# Substitutions in a minibinder against RuvC

The target is the crossover junction endodeoxyribonuclease RuvC from Candidatus Vogelbacteria.

Target sequence: MLILGIDPGYDRLGLAVIQKLPHQKETLLESCCITSAKQDEFSRRLATLGEPIVSILNRLPIDGIAIENLFVTKNQKTATRVAEVRGMILYLAGSKKIPVIEFTPPAIKLAVTGFGRADKKQVTAMAQKLLAIPPETKRLDDEFDAMVIALAGLAHASTWLK

Starting binder sequence: DDDEEELKKKMKRLVKKMKKLYKDLKKLYKKLKDKKLKEDAKDLLQALKNMIEDAGNPEHYEAYKYLYERIRDLYEEIKEKAKQ

A model of the two together, with the target as the first chain:
């Protein structure tokens, strides 16, 4: 079973692919943080953010996509751009008939720590243990966020995957 | 409803397992001398405590079942590493 976790954003987008094989520990297959150039027009920024997702979906038999849901922010321009990035992701998933699950930030945190209001340090420490990632490994926060989103998707796999 | 009542029963059974694992992991934690293994055990104990304290919410059953099973497996790994 392969779950693609996505932390959606228009400046930075986190991706993580987690594999769960029968009778085996979950493993991180790949993760990255994609940045788009602020000086580019938004259609090109969408293409930059979307190309790594398309590549993953073409190379790997992704069983499901887990994504953080959109929540109200104080900055409506930011929320609009994030919604457009999410729309692109949902289109890609739909075009390949890949199921999508959305999580609130508290639901994601709860899935890895047992506490919906866990701080970033607690969430990161648990993700590192669950995926056997050495604590000295340098990774961007967006990659860890995507890993945790994918773990939440895997925790609920019986509810949204065939 | 029957489905909600069944989920509450499953959660009660899971809480019993979580409490047993918490006791076992706490005993292991007290014996651990390796600093990294001790910190790992501490984080797992906190996660178990969080779930036990929130166990009145049967809607979290799937997430808690998954996390419990992962903590159980990590407990066995820590225990095995401590023998080395």
């Amino acid at each position: 079973m392969l779950i693609l976790g996505i932390d959606p954003g228009y400046d930075r987008l986190g991706l993580a692919v987690i594999q769960k094989l029968p009778h085996q520990k979950e493993t991180l297959l790949e993760s990255c943080c994609i940045t788009s150039a602020k000086q580019d027009e938004f259609s090109r920024r969408l293409a930059t953010l979307g190309e790594p997702i398309v590549s993953i979906l073409n190379r790997l038999p992704i069983d499901g996509i887990a994504i953080e849901n959109l929540f109200v922010t104080k900055n409506q321009k930011t929320a609009t751009r994030v919604a457009e990035v999410r729309g692109m992701i949902l289109y890609l998933a739909g075009s390949k008939k890949i199921p999508v699950i959305e999580f609130t930030p508290p639901a994601i945190k709860l899935a890895v720590t047992g506490f919906g209001r866990a701080d970033k340090k607690q969430v990161t420490a648990m993700a590192q243990k669950l995926l056997a990632i050495p604590p000295e490994t340098k990774r961007l926060d967006d990659e860890f966020d995507a890993m945790v989103i994918a773990l939440a998707g895997l925790a609920h796999a019986s509810t949204w995957l065939k | 409803d029957d489905d909600e009542e069944e989920l509450k029963k499953k959660m009660k059974r899971l809480v019993k397992k979580m409490k047993k694992l918490y006791k076992d992991l706490k005993k292991l934690y007290k014996k651990l001398k390796d600093k990294k293994l001790k910190e790992d055990a501490k984080d797992l104990l906190q996660a178990l405590k969080n779930m036990i304290e929130d166990a009145g919410n049967p809607e979290h059953y799937e997430a808690y079942k998954y996390l419990y099973e992962r903590i159980r497996d990590l407990y066995e790994e820590i225990k095995e590493k401590a023998k080395q």

Every structure and binding outcome described here is a computational prediction, and none has been measured.

## Helix 3 and the target's nonpolar surface

Round 1 puts histidine in place of the binder's Ala47, methionine in place of Tyr66, threonine in place of Leu67 and leucine in place of Arg70. Following these substitutions, the complex is predicted to be far less stable, and the starting design remains the incumbent. No reliable binding mode emerges. In the incumbent, Leu67 rests against target Val112, Thr113 and Leu130, while Tyr66 and Arg70 make a hydrogen bond and a salt bridge, respectively, with target Glu26. Nonpolar packing and polar pairing are thus disturbed together.

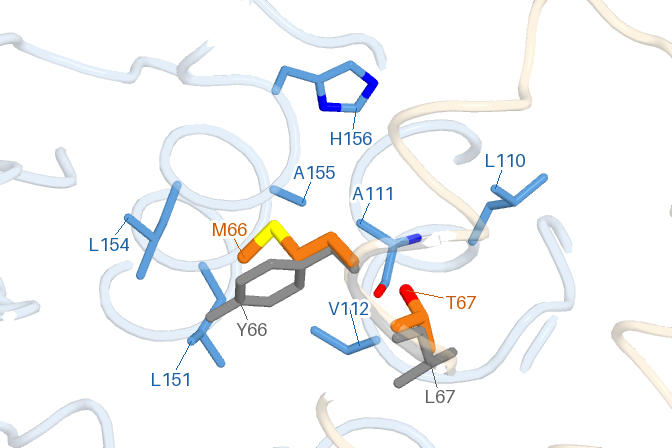
Methionine in place of Tyr66 and threonine in place of Leu67, overlaid on the earlier design's pose near target Val112, Leu154 and Ala155, with old side chains gray, new ones orange and target residues blue. These views use one predicted model apiece and draw its polar contacts as dashes; the discussion ignores those that don't recur across predictions.

With proline in place of Ala63 and phenylalanine in place of Tyr64 in round 2, predicted binding rises, and this variant becomes the incumbent. Ala63 touches only target Ala111, whereas the proline ring also reaches Leu110 and His156. Phe64 keeps the tyrosine's contact with target Leu110 and adds Gly114. A closer nonpolar fit plausibly explains the gain, though neither substitution is tested alone.

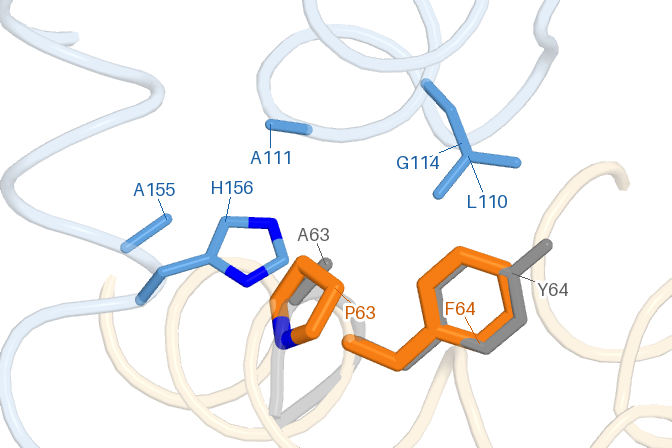
Proline in place of Ala63 and phenylalanine in place of Tyr64, with target Leu110, Ala111, Gly114 and His156.

Round 3 introduces histidine in place of Asn50, tyrosine in place of Phe64, tryptophan in place of Tyr66 and glycine in place of Leu67. Compared with the incumbent, this set is predicted to reduce affinity sharply and is discarded. The binder has no dependable placement. Glycine removes the leucine's packing surface and favors helices poorly, and histidine may not reproduce the hydrogen bond from Asn50 to the backbone of target Thr113.

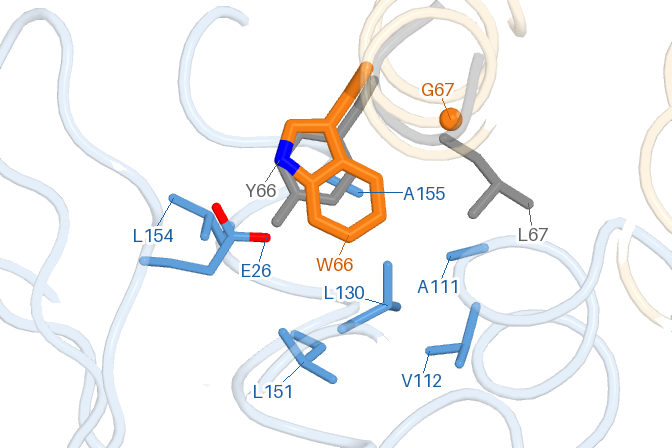
Tryptophan in place of Tyr66 and glycine in place of Leu67, with target Glu26, Val112, Leu130 and Leu154.

## Contacts around target Met126 and Lys129

Following glutamine in place of Ala47 and tryptophan in place of Asp54 in round 4, the modelled complex is much less stable, so the incumbent stands. Both larger side chains find partners: Gln47 adds target Thr113 to Met126, and Trp54 lies against target Phe115 and Arg117. However, binder Leu44 leaves Met126, and Asn50 loses both its hydrogen bond to Thr113 and its contact with Gly114. The added bulk may displace helix 2.

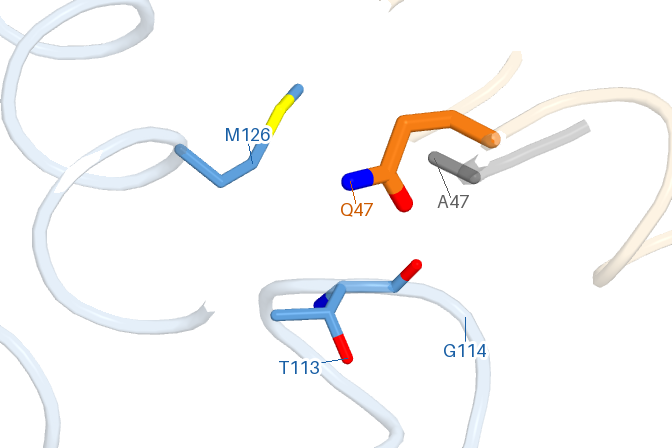
Glutamine in place of Ala47, with target Thr113, Gly114 and Met126.

Round 5 has lysine in place of Asp43, proline in place of Ala47, phenylalanine in place of Arg70 and glutamine in place of Glu77. With these in place, predicted binding falls steeply, and none is kept. The salt bridges from positions 43, 70 and 77 to target Lys129, Glu26 and Lys25, respectively, disappear, and Lys43 sets a positive charge against Lys129. Phe70 touches target Lys129 and Leu130, but binder Leu67 and Leu74 lose their hold on those residues. Charge mismatch and disturbed packing may both contribute.

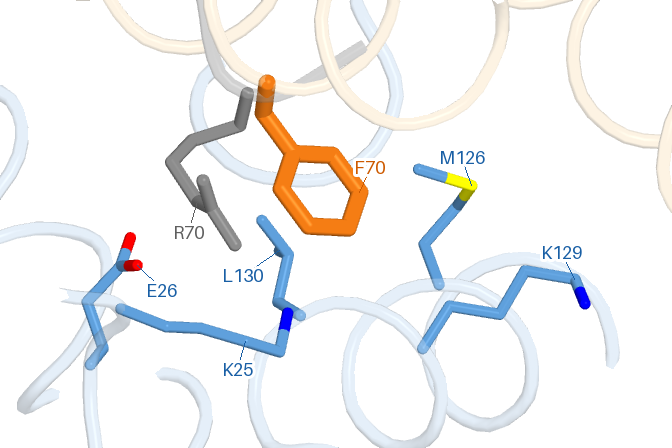
Phenylalanine in place of Arg70, with target Glu26, Lys129 and Leu130.

Round 6 combines leucine in place of Asp40, tryptophan in place of Phe64, lysine in place of Leu67 and methionine in place of Leu74. Against the incumbent, the combination is expected to weaken affinity greatly and is dropped. No trustworthy complex is obtained. Leu40 cannot form the aspartate's salt bridge with target Lys129, and Lys67 would bring a charge to the largely nonpolar patch at target Val112 and Leu130, where burying it is likely to be costly.

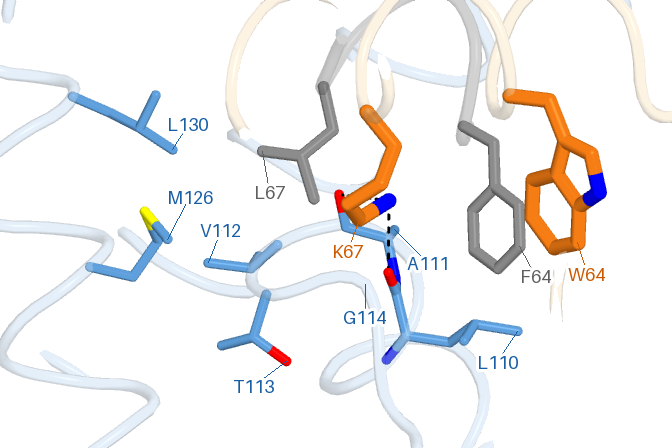
Lysine in place of Leu67 and tryptophan in place of Phe64, with target Leu110, Val112, Thr113 and Leu130.

## The region around target Leu110 and Ser158

Following valine in place of both Ala47 and Glu62 in round 7, the complex is predicted to be about equally stable, and the incumbent is retained. Val47 reaches target Thr113 as well as Met126, so a small branched side chain appears to fit. Val62 gives up the glutamate's hydrogen bond to target Ser158 but touches His156 and Thr159.

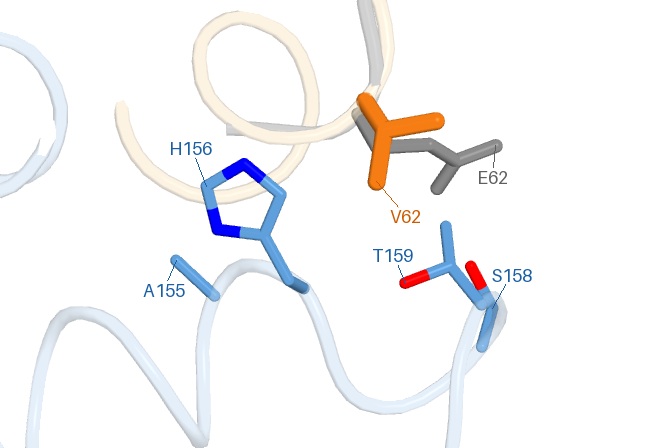
Valine in place of Glu62, with target His156, Ser158 and Thr159.

With tyrosine in place of His60 and valine in place of Glu62 in round 8, computed binding stays level, and neither is adopted. One aromatic ring replaces another against target Leu110. Val62 again keeps contact with target Thr159 without bonding to Ser158, suggesting that this hydrogen bond contributes little.

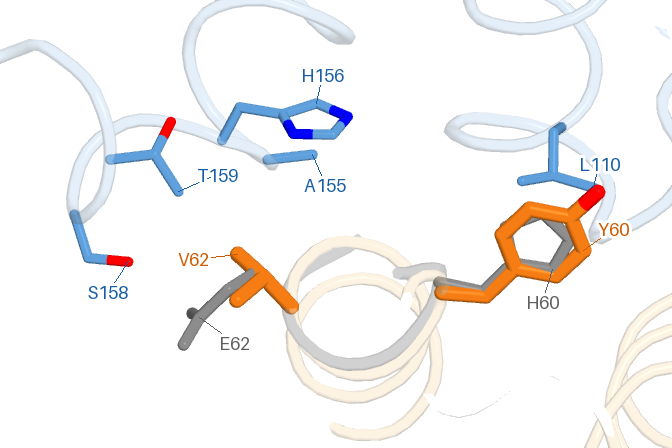
Valine in place of Glu62 and tyrosine in place of His60, with target Leu110, Ser158 and Thr159.

Round 9 brings leucine in place of Pro63, arginine in place of Tyr66, lysine in place of Leu74 and aspartate in place of Glu77. Relative to the incumbent, these are predicted to reduce affinity and are rejected. Leu63 extends to target Ala107 and Ala152, Lys74 bonds to the backbone of target Lys129, and Asp77 keeps the salt bridge with target Lys25. Arg66, however, loses target Glu26 and Leu154 and sits near the like-charged Lys20, while binder Leu44 and Ala47 leave target Met126. These costs may outweigh the new contacts.

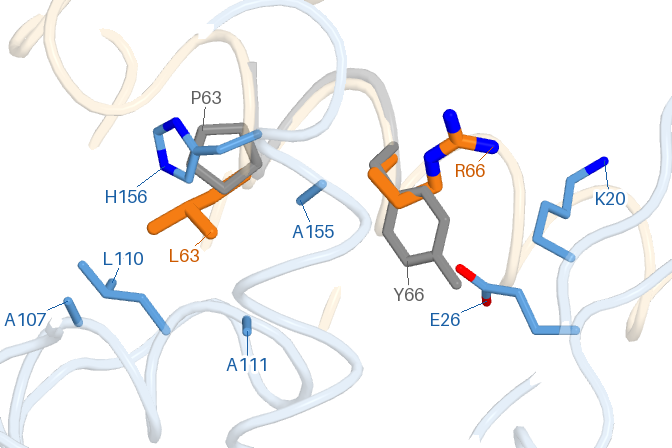
Leucine in place of Pro63 and arginine in place of Tyr66, with target Lys20, Glu26, Ala107 and Ala111.

Following serine in place of Asp1 and tyrosine in place of His60 in round 10, the modelled complex is about as stable as before, and the incumbent stays. Position 1 lies in a loop with no persistent target contact in either form. Tyr60 again covers target Leu110, which seems to accept either ring.

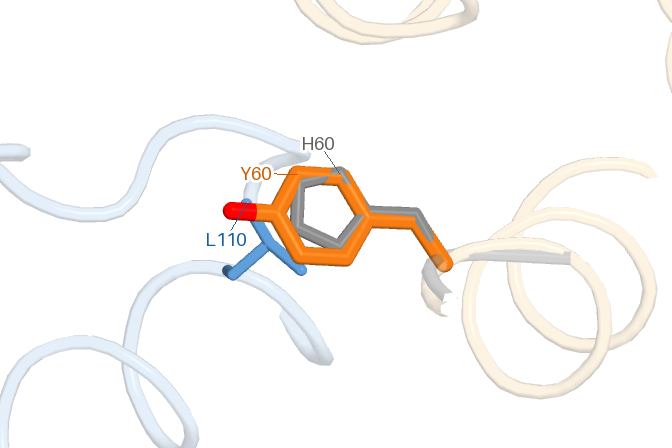
Tyrosine in place of His60, with target Leu110.

## Target Glu26 and the face of helix 2

With valine in place of Ala47 and lysine in place of Arg70 in round 11, predicted binding holds level, leaving the incumbent unchanged. Val47 again adds target Thr113. Lys70 preserves the salt bridge with target Glu26 and the contact with Leu130, although it approaches the positive Lys20 and binder Leu74 loses target Lys129. Either basic side chain appears to serve.

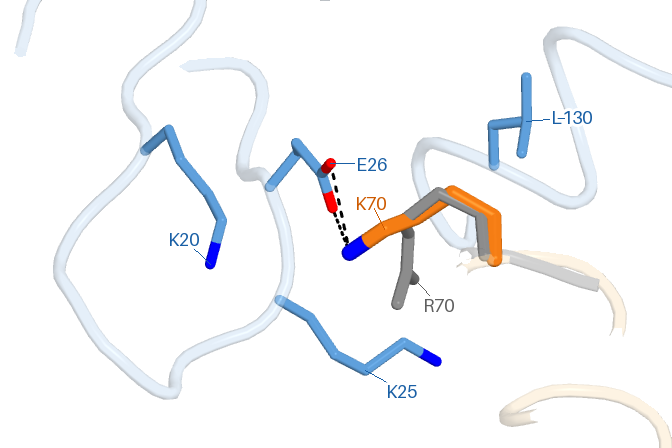
Lysine in place of Arg70, with target Lys20, Glu26 and Leu130.

Round 12 uses glutamate in place of Asp40, aspartate in place of Glu62, isoleucine in place of Phe64 and leucine in place of Tyr66. Compared with the incumbent, the set is predicted to reduce affinity severely and is not kept. Asp62 still bonds to target Ser158, but Glu40 loses the salt bridge with target Lys129, Ile64 no longer reaches target Leu110 or Gly114, and Leu66 loses target Glu26. Binder Asn50 also releases the Thr113 backbone. Preserving charge or hydrophobicity is apparently insufficient when length and shape change.

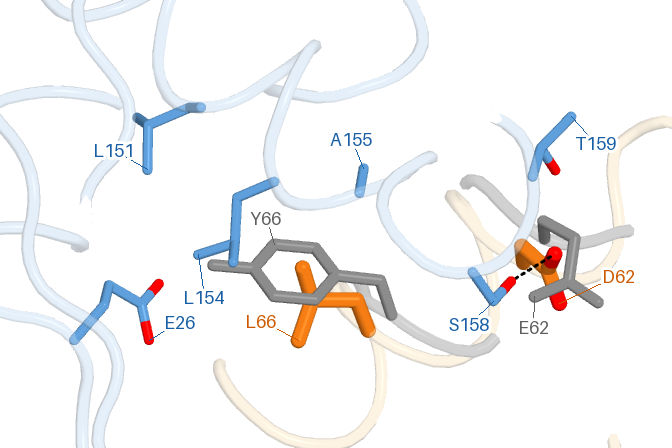
Leucine in place of Tyr66 and aspartate in place of Glu62, with target Glu26, Leu154, Ala155 and Ser158.

Following tyrosine in place of Leu44 and serine in place of Ala47 in round 13, the complex is expected to be similarly stable, and the incumbent continues. Tyr44 spans target Met126 and Lys129. Ser47 trades contact with Met126 for a hydrogen bond to the backbone of target Thr113, perhaps compensating for the one Asn50 loses. Binder Arg70 gains a bond to the target Leu130 backbone, while Phe64 leaves Gly114.

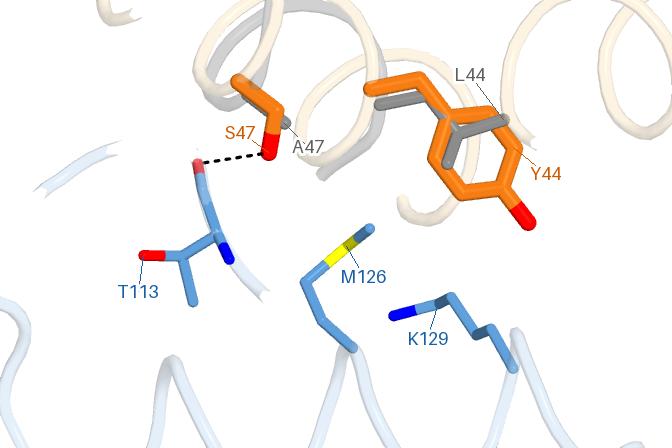
Tyrosine in place of Leu44 and serine in place of Ala47, with target Thr113, Met126 and Lys129.

Round 14 carries asparagine in place of both Asp40 and Asp54, proline in place of Asp43 and aspartate in place of Tyr66. With these in place, computed binding is roughly level, and the incumbent is not replaced. The salt bridges to target Lys129 and Lys25 vanish, and Asp66 retains only target Ala155. In return, Asn40 hydrogen-bonds to Lys129, Pro43 reaches target Ala125, Asn54 bonds to the target Gly114 backbone, and binder Ile71 meets Met126. The gains may offset the losses, so neither Tyr66 nor these salt bridges appear indispensable.

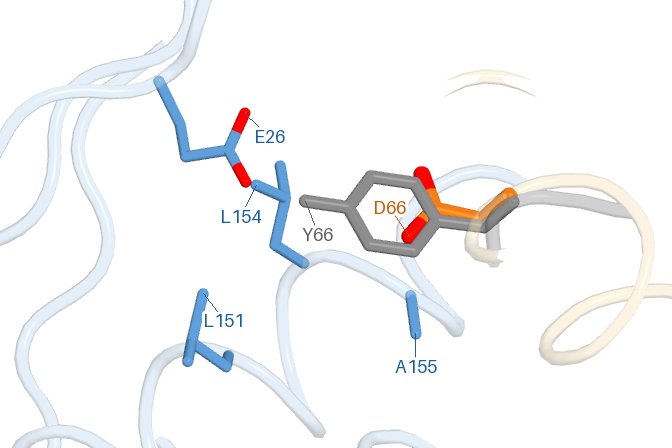
Aspartate in place of Tyr66, with target Glu26, Leu154 and Ala155.

Round 15 joins leucine in place of Asp43, valine in place of Ala47, asparagine in place of Asp54 and lysine in place of Arg70. Compared with the incumbent, this variant is predicted to enhance affinity and becomes the new incumbent. Leu43 exchanges a salt bridge with target Lys129 for nonpolar contact with Ala125 and Met126. Asn54 bonds to the target Gly114 backbone, and binder Gln46 and Asn50 gain hydrogen bonds to target Gln122. Val47 and Lys70 repeat their contacts from round 11, where the pair is neutral, so the gain probably involves Leu43, Asn54 or the combination.

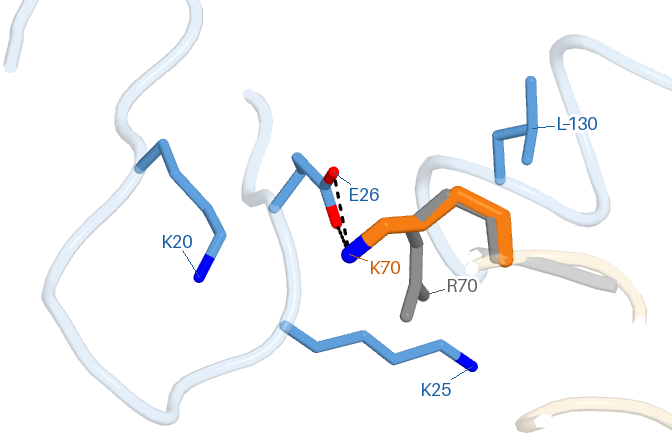
Lysine in place of Arg70, with target Lys20, Lys25, Glu26 and Leu130.

Round 16 puts glutamate in place of Asp3, aspartate in place of Leu43, alanine in place of Val47 and valine in place of Glu62. Following these substitutions, the modelled complex is about equally stable, and the round 15 design is retained. Position 3, in helix 1, makes no lasting target contact. Asp43 recovers its salt bridge with target Lys129, while the bonds to target Gln122 and Ser158 and the salt bridge to Lys25 lapse. The contacts do not readily explain why these losses cost so little.

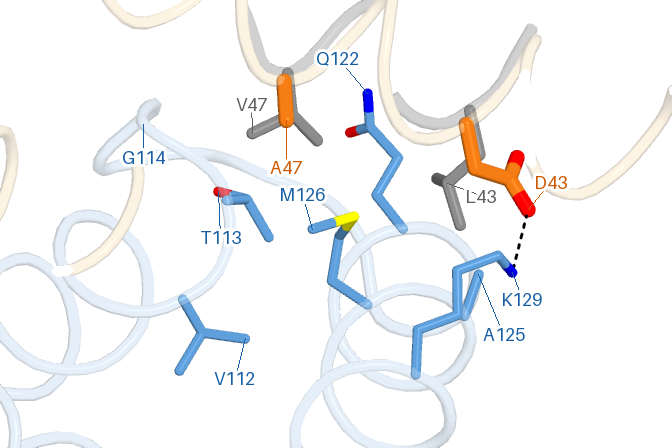
Aspartate in place of Leu43 and alanine in place of Val47, with target Thr113, Ala125, Met126 and Lys129.

Round 17 has aspartate in place of Leu43, threonine in place of Val47, valine in place of Glu62 and arginine in place of Lys70. With these in place, predicted binding stays level, and the incumbent holds. Thr47, similar in shape to valine, keeps target Thr113 and Met126, and Arg70 pairs with target Glu26. Asp43 again pairs with target Lys129 as the Gln122 bonds disappear, which argues against crediting Leu43 alone for round 15.

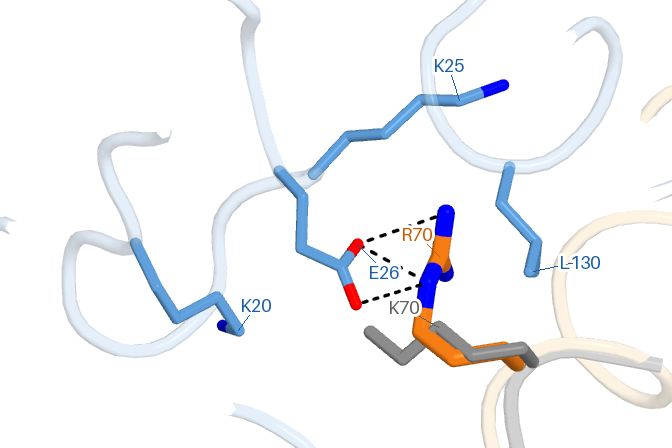
Arginine in place of Lys70, with target Lys20, Glu26 and Leu130.

Round 18 introduces valine in place of Leu43, aspartate in place of Pro63, lysine in place of Leu67 and tyrosine in place of Glu77. Compared with the incumbent, these are predicted to reduce affinity drastically and are discarded. No credible binding mode remains. Asp63 and Lys67 would place charges where nonpolar side chains meet target Ala111, Val112 and Leu130, and Tyr77 cannot keep the salt bridge with target Lys25.

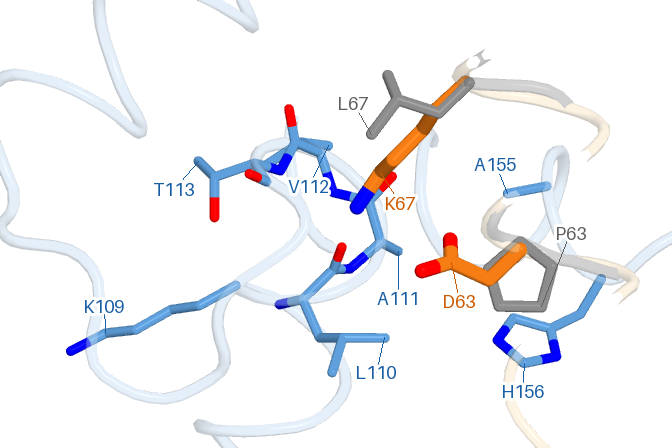
Lysine in place of Leu67 and aspartate in place of Pro63, overlaid on the earlier design's pose near target Ala111, Val112, Thr113 and His156.

## The resulting interface

The best design is that of round 15, which carries Pro63 and Phe64 from round 2 together with Leu43, Val47, Asn54 and Lys70. Its interface is modelled with confidence, and it is predicted to bind better than the starting design.

Final binder sequence: DDDEEELKKKMKRLVKKMKKLYKDLKKLYKKLKDKKLKEDAKLLLQVLKNMIENAGNPEHYEPFKYLYEKIRDLYEEIKEKAKQ

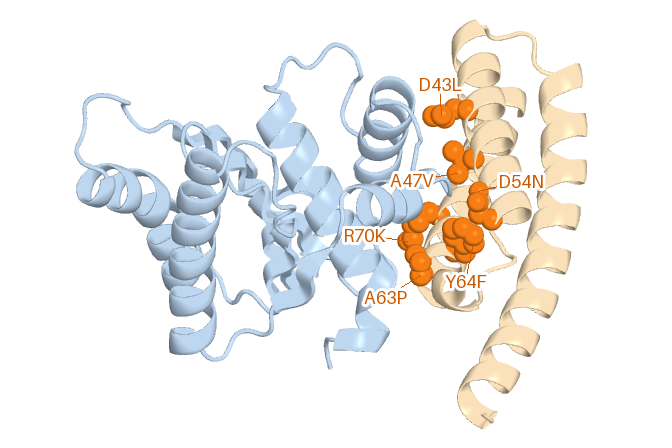
The whole final complex, with the target pale blue, the binder pale orange and side chains that differ from the start shown as orange spheres.

The predictions favor a nonpolar center on binder helix 3: proline at 63 against target Ala111, phenylalanine at 64 against Leu110 and Gly114, and leucine at 67 against Val112, Thr113 and Leu130. Every variant lacking Leu67 loses a reliable binding mode, although each also carries other substitutions.

On helix 2, they favor a compact residue at 47 (alanine, valine, serine or threonine), leucine or tyrosine at 44 against target Met126, and asparagines at 50 and 54 to bond with the backbone of target Thr113 and Gly114. Position 43 accepts leucine or aspartate.

At the edges, the favored arrangement pairs arginine or lysine at 70 and tyrosine at 66 with target Glu26, Asp40 with target Lys129, and Glu77 with target Lys25, though the last three pairings can be lost when other contacts form. Positions 60 and 62 tolerate tyrosine and valine, respectively. Judging from combined substitutions, the predictions disfavor charge at 63 or 67, a small or polar residue at 67, histidine, glutamine or proline at 47, and positive side chains facing target Lys129 from position 43 or Lys20 from position 66.